# Fitting a nanobody to a Curtobacterium phosphatase, change by change

The target is a PPM-type phosphatase domain-containing protein from Curtobacterium, possibly just one domain of it.

Target sequence: MGLLQDLYDDEDAGLDQTARLRSVQAAFRPVPVDTTGWTSASASRAAAGVSGDLAEIVVAPDGRSATLTLGDVMGKGTPAGLLAANLLGALDALARENPAVAVEGAENAVRARFERASAFATLFHARVRLADGAVEFVDAGHGFAAIGHADGRTERIASVDLPIGLQPRGFARLPRHVDLGPGDVLVCASDGILELPDATFDTLTDLAARLVAVPTLTDGLAAFMASAPERVDDDLTLVALRREHGTAGRTTPDGPEGSTRR

The binder is a 122-residue nanobody, numbered sequentially along its chain.

Starting sequence: QVQLVESGGGSVQAGGSLRLSCAASGSISDFEFTGWYRQAPGKQRELVAAISRQGNTFYADFVKGRFTISRDNAKNTVYLQMNSLKPEDTAVYYCKAISRVSPGSSEIPEYWGQGTQVTVSS

Modelled complex:
């Protein structure tokens, strides 16, 4: 009883409420999941206050696919974190759908609340087929995803859709497709990466290339975060997924395929 | 604290062109999004086009292919080139900018211009 009373105590208004909200947000951070042939990692460095970031890495219950999600809610006032949780919950309810259906459905489910709050969100939402590395994704105004290939090539995934809350009804969320071969990495970052010293759009593709070569993704992300300032003006969130080199028989070495650049 | 000033509106015949400008009193490279909205009489304000901090562009379906958003960071100005104008494009056009904020902020600073009238005659 005393613990519950303490949780609802607001005698130290403002600062205590922010700390409680940040504590709840920490429960929404992705828990790294590994599965046969794949590893994942996440890292974050918090700025002060309540974040509008949402992030998730989930392996489906049947073990056949994984979902990687990163987004950032922007809107009036502090409810960005509540809207981020609402959007993530809507995406979770649609986890069995392909990314375009999931994003369209989640957007429709949150539309009235986002409109009333004058809010919008950038969102990268990908589903990876674990058997062969096929990726289907939607990038709704996010533009901070990259692929590092085992052969040394990198790809930046540019956004072609409007953010959640800024797209009129009837505008389709068409899925896009890429493949992750053995040794390839998909990394996604929040836009806090642009607050880093000397950051450019190449900062993310350079990170993707490094993550291909590191022994573990967790250590690779930790090394990147150690090179960042201890204080940041915006939250920096990274999620990464790597297809590991063969547990199955080798057939073709990783090498240049046809054009992967656009 | 930041002012946005639209210019370039006016009256044109259907099929004509106009270029709208949105000049900012501060650096536009610090904005998360800058964009154009429009509002016709009796209608809700609606997004026309936007450009992100990274330079990615977004267009509403009804203007895609006819309008082009761009920016000039040196002049702190965002442009909307409007071609093949239709009477349905008649509206007040507003420039909006959304500033980056620390995650601890309780408000996202958004700035609106005063609007510029575009009138397209049939």
């Amino acid at each position: 009883m005393g613990l519950l009373q303490d949780l609802y105590d607001d005698e130290d208004a403002g600062l205590d409420q922010t700390a409680r909200l940040r504590s709840v947000q920490a429960a929404f951070r992705p828990v790294p999941v590994d599965t046969t042939g794949w590893t994942s990692a996440s890292a974050s460095r918090a700025a002060a206050g309540v974040s509008g970031d949402l992030a998730e890495i989930v392996v489906a219950p049947d073990g056949r696919s994984a979902t990687l999600t990163l987004g950032d809610v922007m809107g009036k006032g502090t409810p960005a974190g509540l809207l981020a949780a609402n959007l993530l919950g809507a995406l979770d309810a649609l986890a069995r759908e392909n990314p375009a259906v999931a994003v369209e459905g989640a957007e429709n489910a949150v539309r009235a609340r986002f409109e009333r709050a004058s809010a919008f969100a950038t969102l990268f939402h990908a589903r990876v087929r674990l058997a062969d590395g096929a990726v289907e994704f939607v990038d709704a105004g996010h533009g901070f995803a990259a692929i590092g290939h085992a052969d040394g090539r990198t790809e930046r995934i540019a956004s072609v859709d409007l953010p959640i809350g800024l797209q009129p009804r009837g505008f389709a969320r068409l899925p896009r497709h890429v493949d992750l071969g053995p040794g390839d990495v998909l990394v996604c970052a929040s836009d806090g990466i642009l607050e880093l010293p000397d950051a450019t759009f190449d900062t993310l593709t350079d990170l993707a290339a490094r993550l291909v070569a590191v022994p573990t993704l967790t250590d690779g992300l930790a090394a990147f975060m150690a090179s960042a300032p201890e204080r940041v003006d915006d939250d920096l969130t990274l999620v990464a997924l790597r297809r590991e080199h063969g547990t199955a028989g080798r057939t073709t070495p990783d090498g240049p395929e046809g054009s992967t650049r656009r | 604290q930041v002012q946005l000033v639209e210019s370039g509106g006016g009256s044109v015949q259907a099929g004509g062109s106009l270029r709208l400008s949105c000049a900012a009193s501060g650096s536009i490279s610090d904005f998360e999004f800058t964009g154009w909205y429009r509002q016709a009489p009796g209608k809700q304000r609606e997004l026309v086009a936007a450009i992100s901090r990274q330079g990615n562009t977004f267009y509403a379906d009804f203007v895609k292919g006819r309008f082009t958003i761009s920016r000039d960071n040196a002049k702190n100005t965002v442009y909307l080139q409007m071609n093949s104008l239709k009477p349905e494009d008649t509206a007040v056009y507003y420039c909006k900018a959304i500033s980056r904020v620390s995650p601890g902020s309780s408000e996202i600073p958004e700035y609106w211009g005063q609007g510029t009238q575009v009138t397209v005659s049939s």

The site spans loops, strands and helices, mixing acidic residues (D72, D191, E195, D234), basic ones (K76, R156) and hydrophobic ones (M74, F120, F144, L194, F201). All structures and outcomes here are model predictions, untested by experiment.

Each variant is built on the best design so far, the reference, and replaces it only by doing better. Changes are always to the binder.

## Q54M and N56D

Do Q54M and N56D disrupt association with the target? No, predicted association improves greatly.

The starting design has no reliably modelled position on the target. Now CDR2 settles in: M54 lies against the target's F144, R156, L194 and F201, a largely hydrophobic pocket suited to methionine. D56 forms a salt bridge with R156, touches A158 and hydrogen-bonds to the S159 backbone. The changes share the credit, and both carry forward.

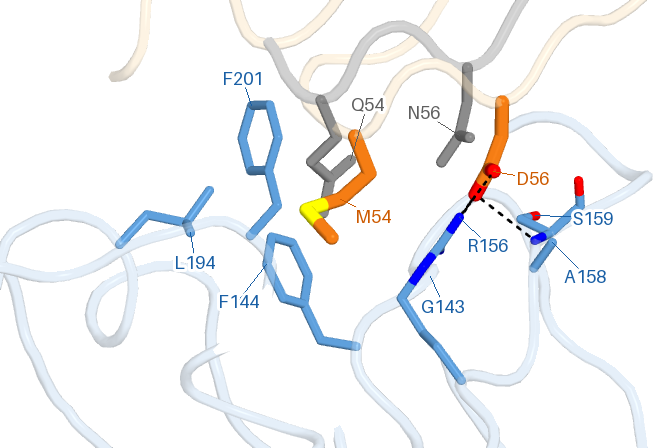
Q54M and N56D near target F144, R156, S159, L194 and F201, with old side chains gray, new ones orange and target residues blue. Only one of the repeated predictions is pictured each time, with dashes for its possible hydrogen bonds; the text goes by what most predictions agree on, which may be fewer bonds.

## R100S and V101A

Is the R100S, V101A variant worse at binding than the reference? No, they are predicted to be comparable.

In CDR3, R100 loses its salt bridge to the target's E195, and V101 its glancing contact with G75. Neither replacement makes steady contact, though the binder's P103 reaches target D233. The old contacts seem dispensable in this design, and the reference stays.

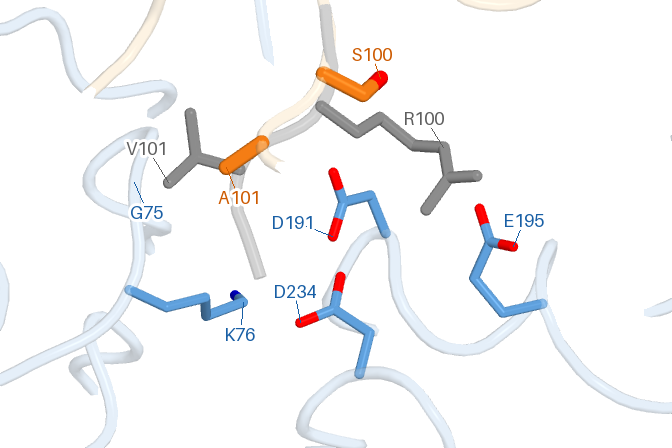
R100S and V101A with target G75, K76, D191, E195 and D234.

## E32L and S52T

Do E32L and S52T make a stronger binder, a weaker one, or no difference? A stronger one, by prediction.

E32 in CDR1 touches the target's M74 but puts a negative charge near D191. Leucine keeps the contact and removes that likely repulsion. Position 52 in CDR2 makes no steady contact either way, so E32L is the likelier contributor, though it is not isolated. Elsewhere, binder S106 gains a hydrogen bond to the target's G77 backbone, while R100 releases E195 and F33 leaves G141. Both changes carry forward.

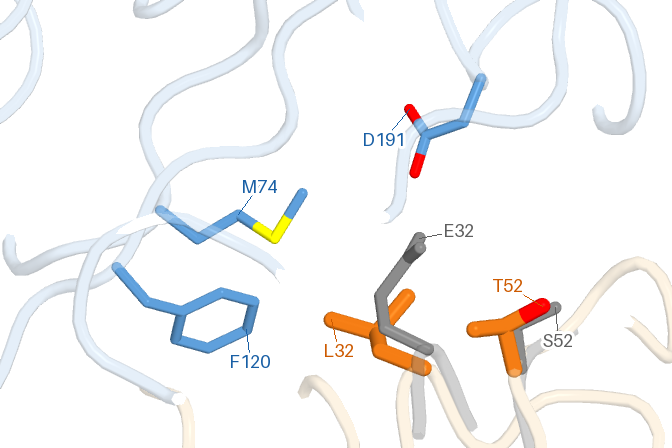
E32L and S52T with target M74, F120 and D191.

## D30R and P109V

Do D30R and P109V disrupt association? No, they are predicted to promote it.

D30 in CDR1 has no steady partner, whereas arginine forms a salt bridge with the target's E195. Position 109 stays out of contact, but its CDR3 neighbours engage: I108 and E110 meet target K76, and I108 bonds backbone to backbone with G75, while S106 loses its G77 bond. Removing proline may let the loop rearrange. Either change could be responsible, and both join the reference.

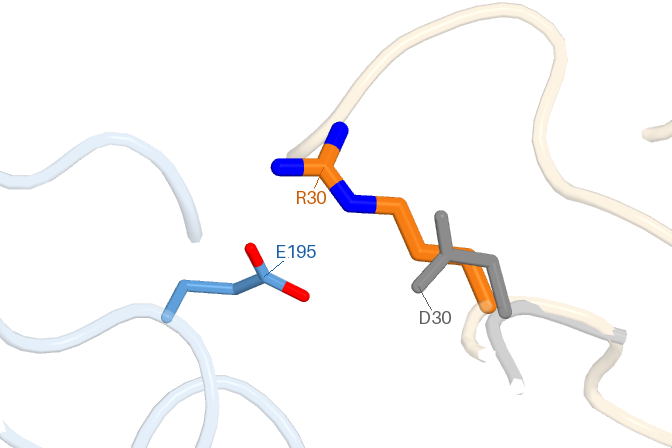
D30R with target E195.

## F33I and M54I

Does the F33I, M54I variant bind worse? No, its predicted binding is comparable.

F33 in CDR1 only grazes the target's L162 and L166, and isoleucine meets P163 instead. I54 keeps F144, R156 and F201 but loses L194, suggesting the pocket accepts other hydrophobic shapes.

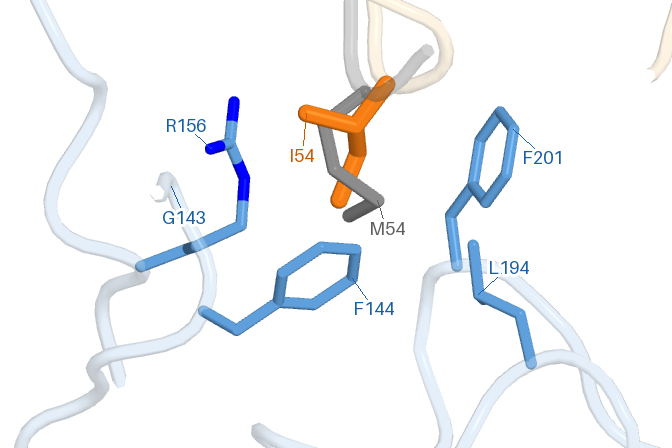
M54I with target F144, R156, L194 and F201.

## D56L and S106Y

Where do D56L and S106Y fall: stronger, weaker or unchanged? Predicted binding is weaker.

Leucine lies along the target's S159 to L162 but cannot supply aspartate's salt bridge to R156 or hydrogen bond to S159. Nearby, binder M54 loses R156 and L194, and R53 loses L194. Y106 in CDR3 keeps its backbone bond to target G75 and adds contact with A80. The lost polar anchor is the likelier cause, and both changes are dropped.

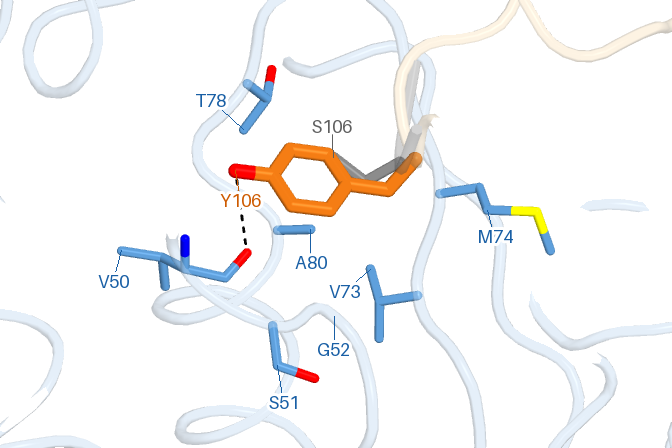
S106Y with target V73, M74, T78 and A80.

## F33I and M54Q

Is association disrupted by F33I and M54Q? No, it is predicted to be unaffected.

I33 again meets the target's P163. Q54, the starting residue, gives up R156 and L194 but keeps F144 and F201 and hydrogen-bonds to the H142 backbone. Methionine thus looks unnecessary here, hinting that N56D mattered more in the first variant.

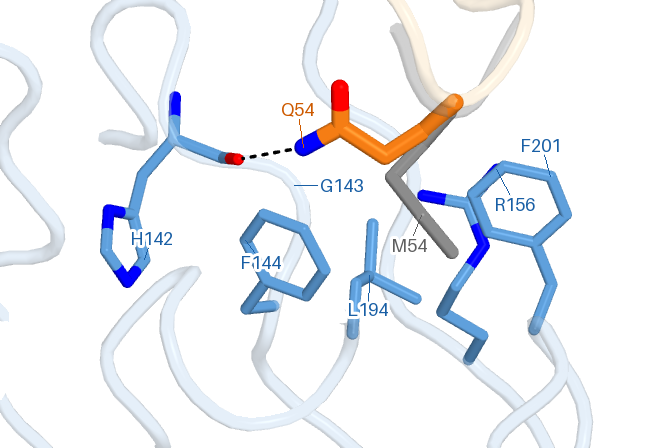
M54Q with target H142, F144, R156, L194 and F201.

## R30K and I98N

Is the R30K, I98N variant a worse binder than the reference? No, the two are comparable in the model.

Lysine preserves the salt bridge to the target's E195, so either positive side chain seems to serve. In CDR3, N98 keeps isoleucine's contact with target F120 and loses L166 without evident cost.

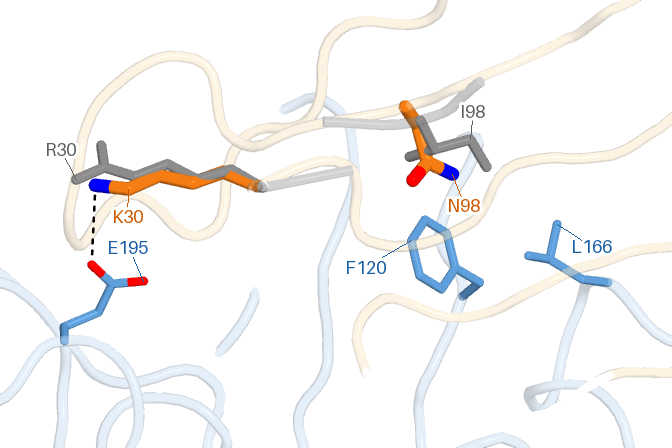
I98N and R30K with target F120, L166 and E195.

## F58T and G104F

Stronger, weaker or no change for F58T and G104F? No change is predicted.

F58 in CDR2 rests on the target's D161, L162 and F171. The smaller threonine keeps L162 and hydrogen-bonds to the V160 backbone. In CDR3, F104 trades glycine's backbone bond with target D233 for contact with G192, E195 and D233 to D235, while binder R100 loses its bridge to D234. Gains and losses may cancel.

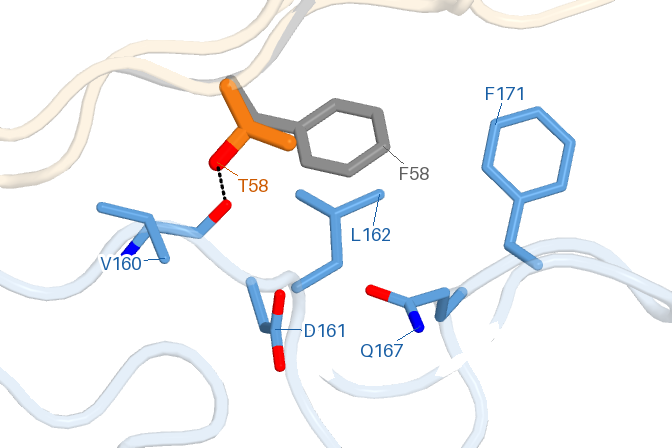
F58T with target V160, D161, L162 and F171.

## R30K and I98L

Do R30K and I98L disrupt association? No, computed association holds steady.

K30 again pairs with the target's E195, and leucine preserves isoleucine's hydrophobic contacts with F120 and L166. Binder I108 slips away from K76, apparently harmlessly.

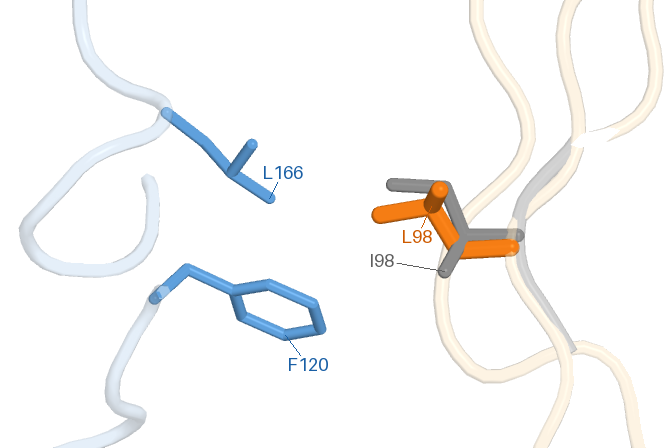
I98L with target F120 and L166.

## M54I and E107N

Does the variant with M54I and E107N bind worse? No, it is expected to bind about as well.

I54 again fits the pocket without reaching target L194. In CDR3, E107 touches the target's K76 without a salt bridge, so its charge may contribute little. Asparagine instead hydrogen-bonds to the G77 backbone.

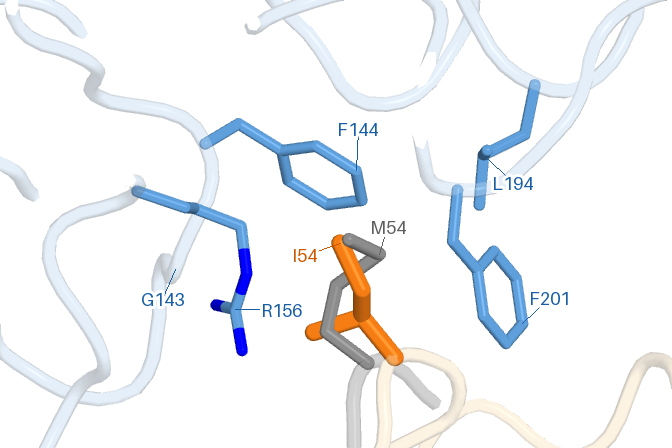
M54I beside target F144, R156, L194 and F201.

## T57I and I108Y

Do T57I and I108Y strengthen binding, weaken it, or leave it alone? They are predicted to leave it alone.

Position 57 in CDR2 only brushes the target with either residue. Y108 retains isoleucine's contacts with target M74, K76 and F120 and its backbone bond to G75, adding a hydrogen bond to the S118 backbone. A ring evidently fits, though binder E110 loses some contact with K76, and F58 leaves D161.

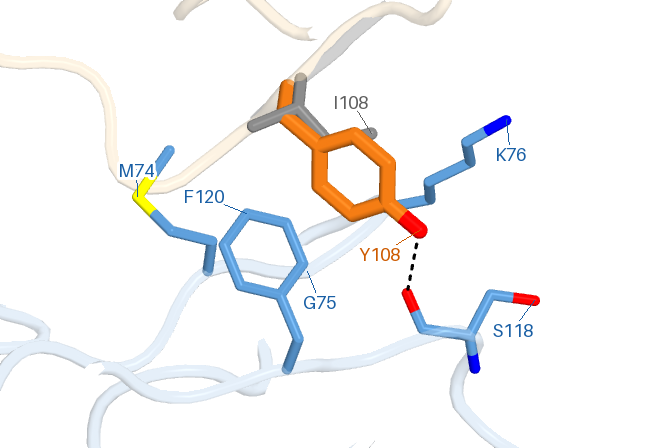
I108Y with target M74, G75, K76, S118 and F120.

## D56L and I108N

Do D56L and I108N disrupt association? Yes, the prediction is that they do.

L56 again forfeits the target's R156 salt bridge and S159 hydrogen bond. N108 keeps G75 and F120, but trades snug contact with M74 and K76 for hydrogen bonds to the M74 and S118 backbones. Both D56L variants fare worse, which implicates the lost aspartate, although the companion changes may contribute. The reference stays.

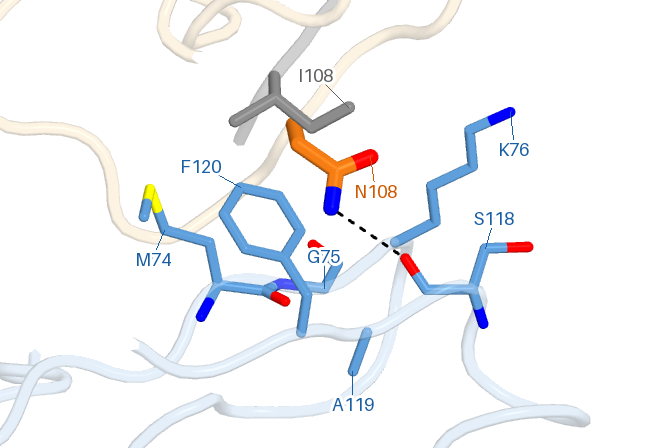
I108N with target M74, G75, K76, S118 and F120.

## R30Y and R100L

Is the R30Y, R100L variant worse at binding? Yes, it is predicted to be worse.

Y30 loses the bridge to the target's E195 and finds no steady replacement. In this reference, R100 pairs with target D72, D191 and D234 and rests against M74, whereas leucine merely grazes M74. Stripping positive charge from an acidic surface plausibly explains the decline. R100S was tolerated earlier, when R100 paired with E195 instead, so its value may depend on its partners, or R30Y may be the costly change. Neither is kept.

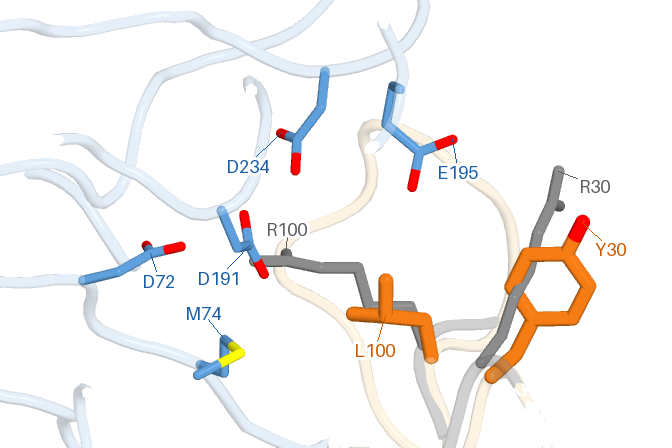
R100L and R30Y with target D72, M74, D191, E195 and D234.

## R53Y and G104A

Stronger, weaker or the same with R53Y and G104A? About the same, according to the model.

R53 in CDR2 touches the target's L194 and forms a salt bridge with E195. Tyrosine keeps L194, hydrogen-bonds to E195 and adds F144 and D191, perhaps offsetting the lost charge. A104 retains the backbone bond to target D233 and touches D233 to D235, while binder R100 loses D234.

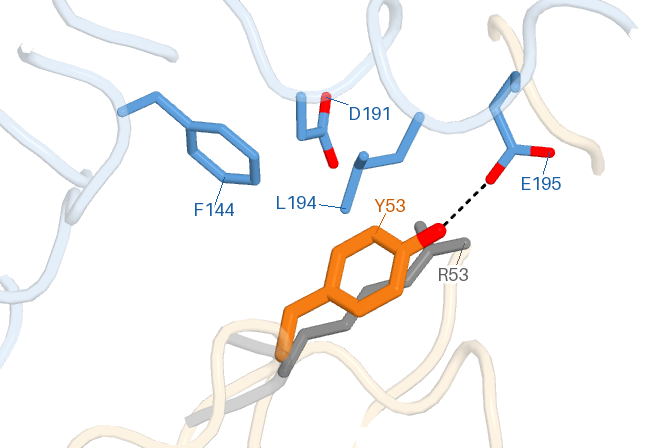
R53Y with target F144, D191, L194 and E195.

## F33I and E110D

Do F33I and E110D disrupt association? No, predicted association is unaffected.

I33 once more swaps faint contacts for the target's P163. The shorter D110 lies less closely against target K76 but keeps the salt bridge, which may be all this position needs.

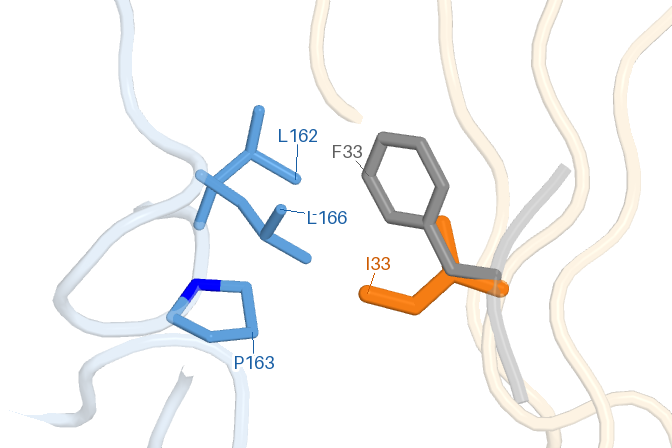
F33I with target L162, P163 and L166.

## What this target wants

The best design is the fourth variant, carrying D30R, E32L, S52T, Q54M, N56D and P109V. It is predicted to bind far better than the start, with a confidently modelled interface.

Final sequence: QVQLVESGGGSVQAGGSLRLSCAASGSISRFLFTGWYRQAPGKQRELVAAITRMGDTFYADFVKGRFTISRDNAKNTVYLQMNSLKPEDTAVYYCKAISRVSPGSSEIVEYWGQGTQVTVSS

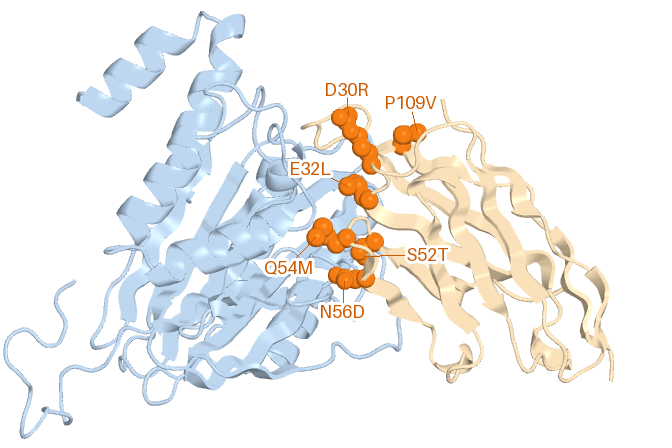
The final complex, with the target pale blue, the binder pale orange and side chains that differ from the start as orange spheres.

The predictions favor matching the target's charges: aspartate at binder position 56 for R156, arginine or lysine at 30 for E195, arginine at 100 for D72 and D191, and either acidic residue at 110 for K76. Position 53 can engage E195 with arginine or tyrosine.

They also favor leucine at binder position 32 against the target's M74, and isoleucine or tyrosine at 108 against M74 and F120, with CDR3 backbone bonds to G75. Position 54 fills the pocket at F144 and F201 comparably with methionine, isoleucine or glutamine. Positions 33, 58, 98, 104 and 107 tolerate the alternatives tried.

Since changes come in pairs, individual roles remain inferences. Even so, the predictions argue against a negative charge near the target's D191, leucine at binder position 56, and removing the positive charges at 30 and 100 together.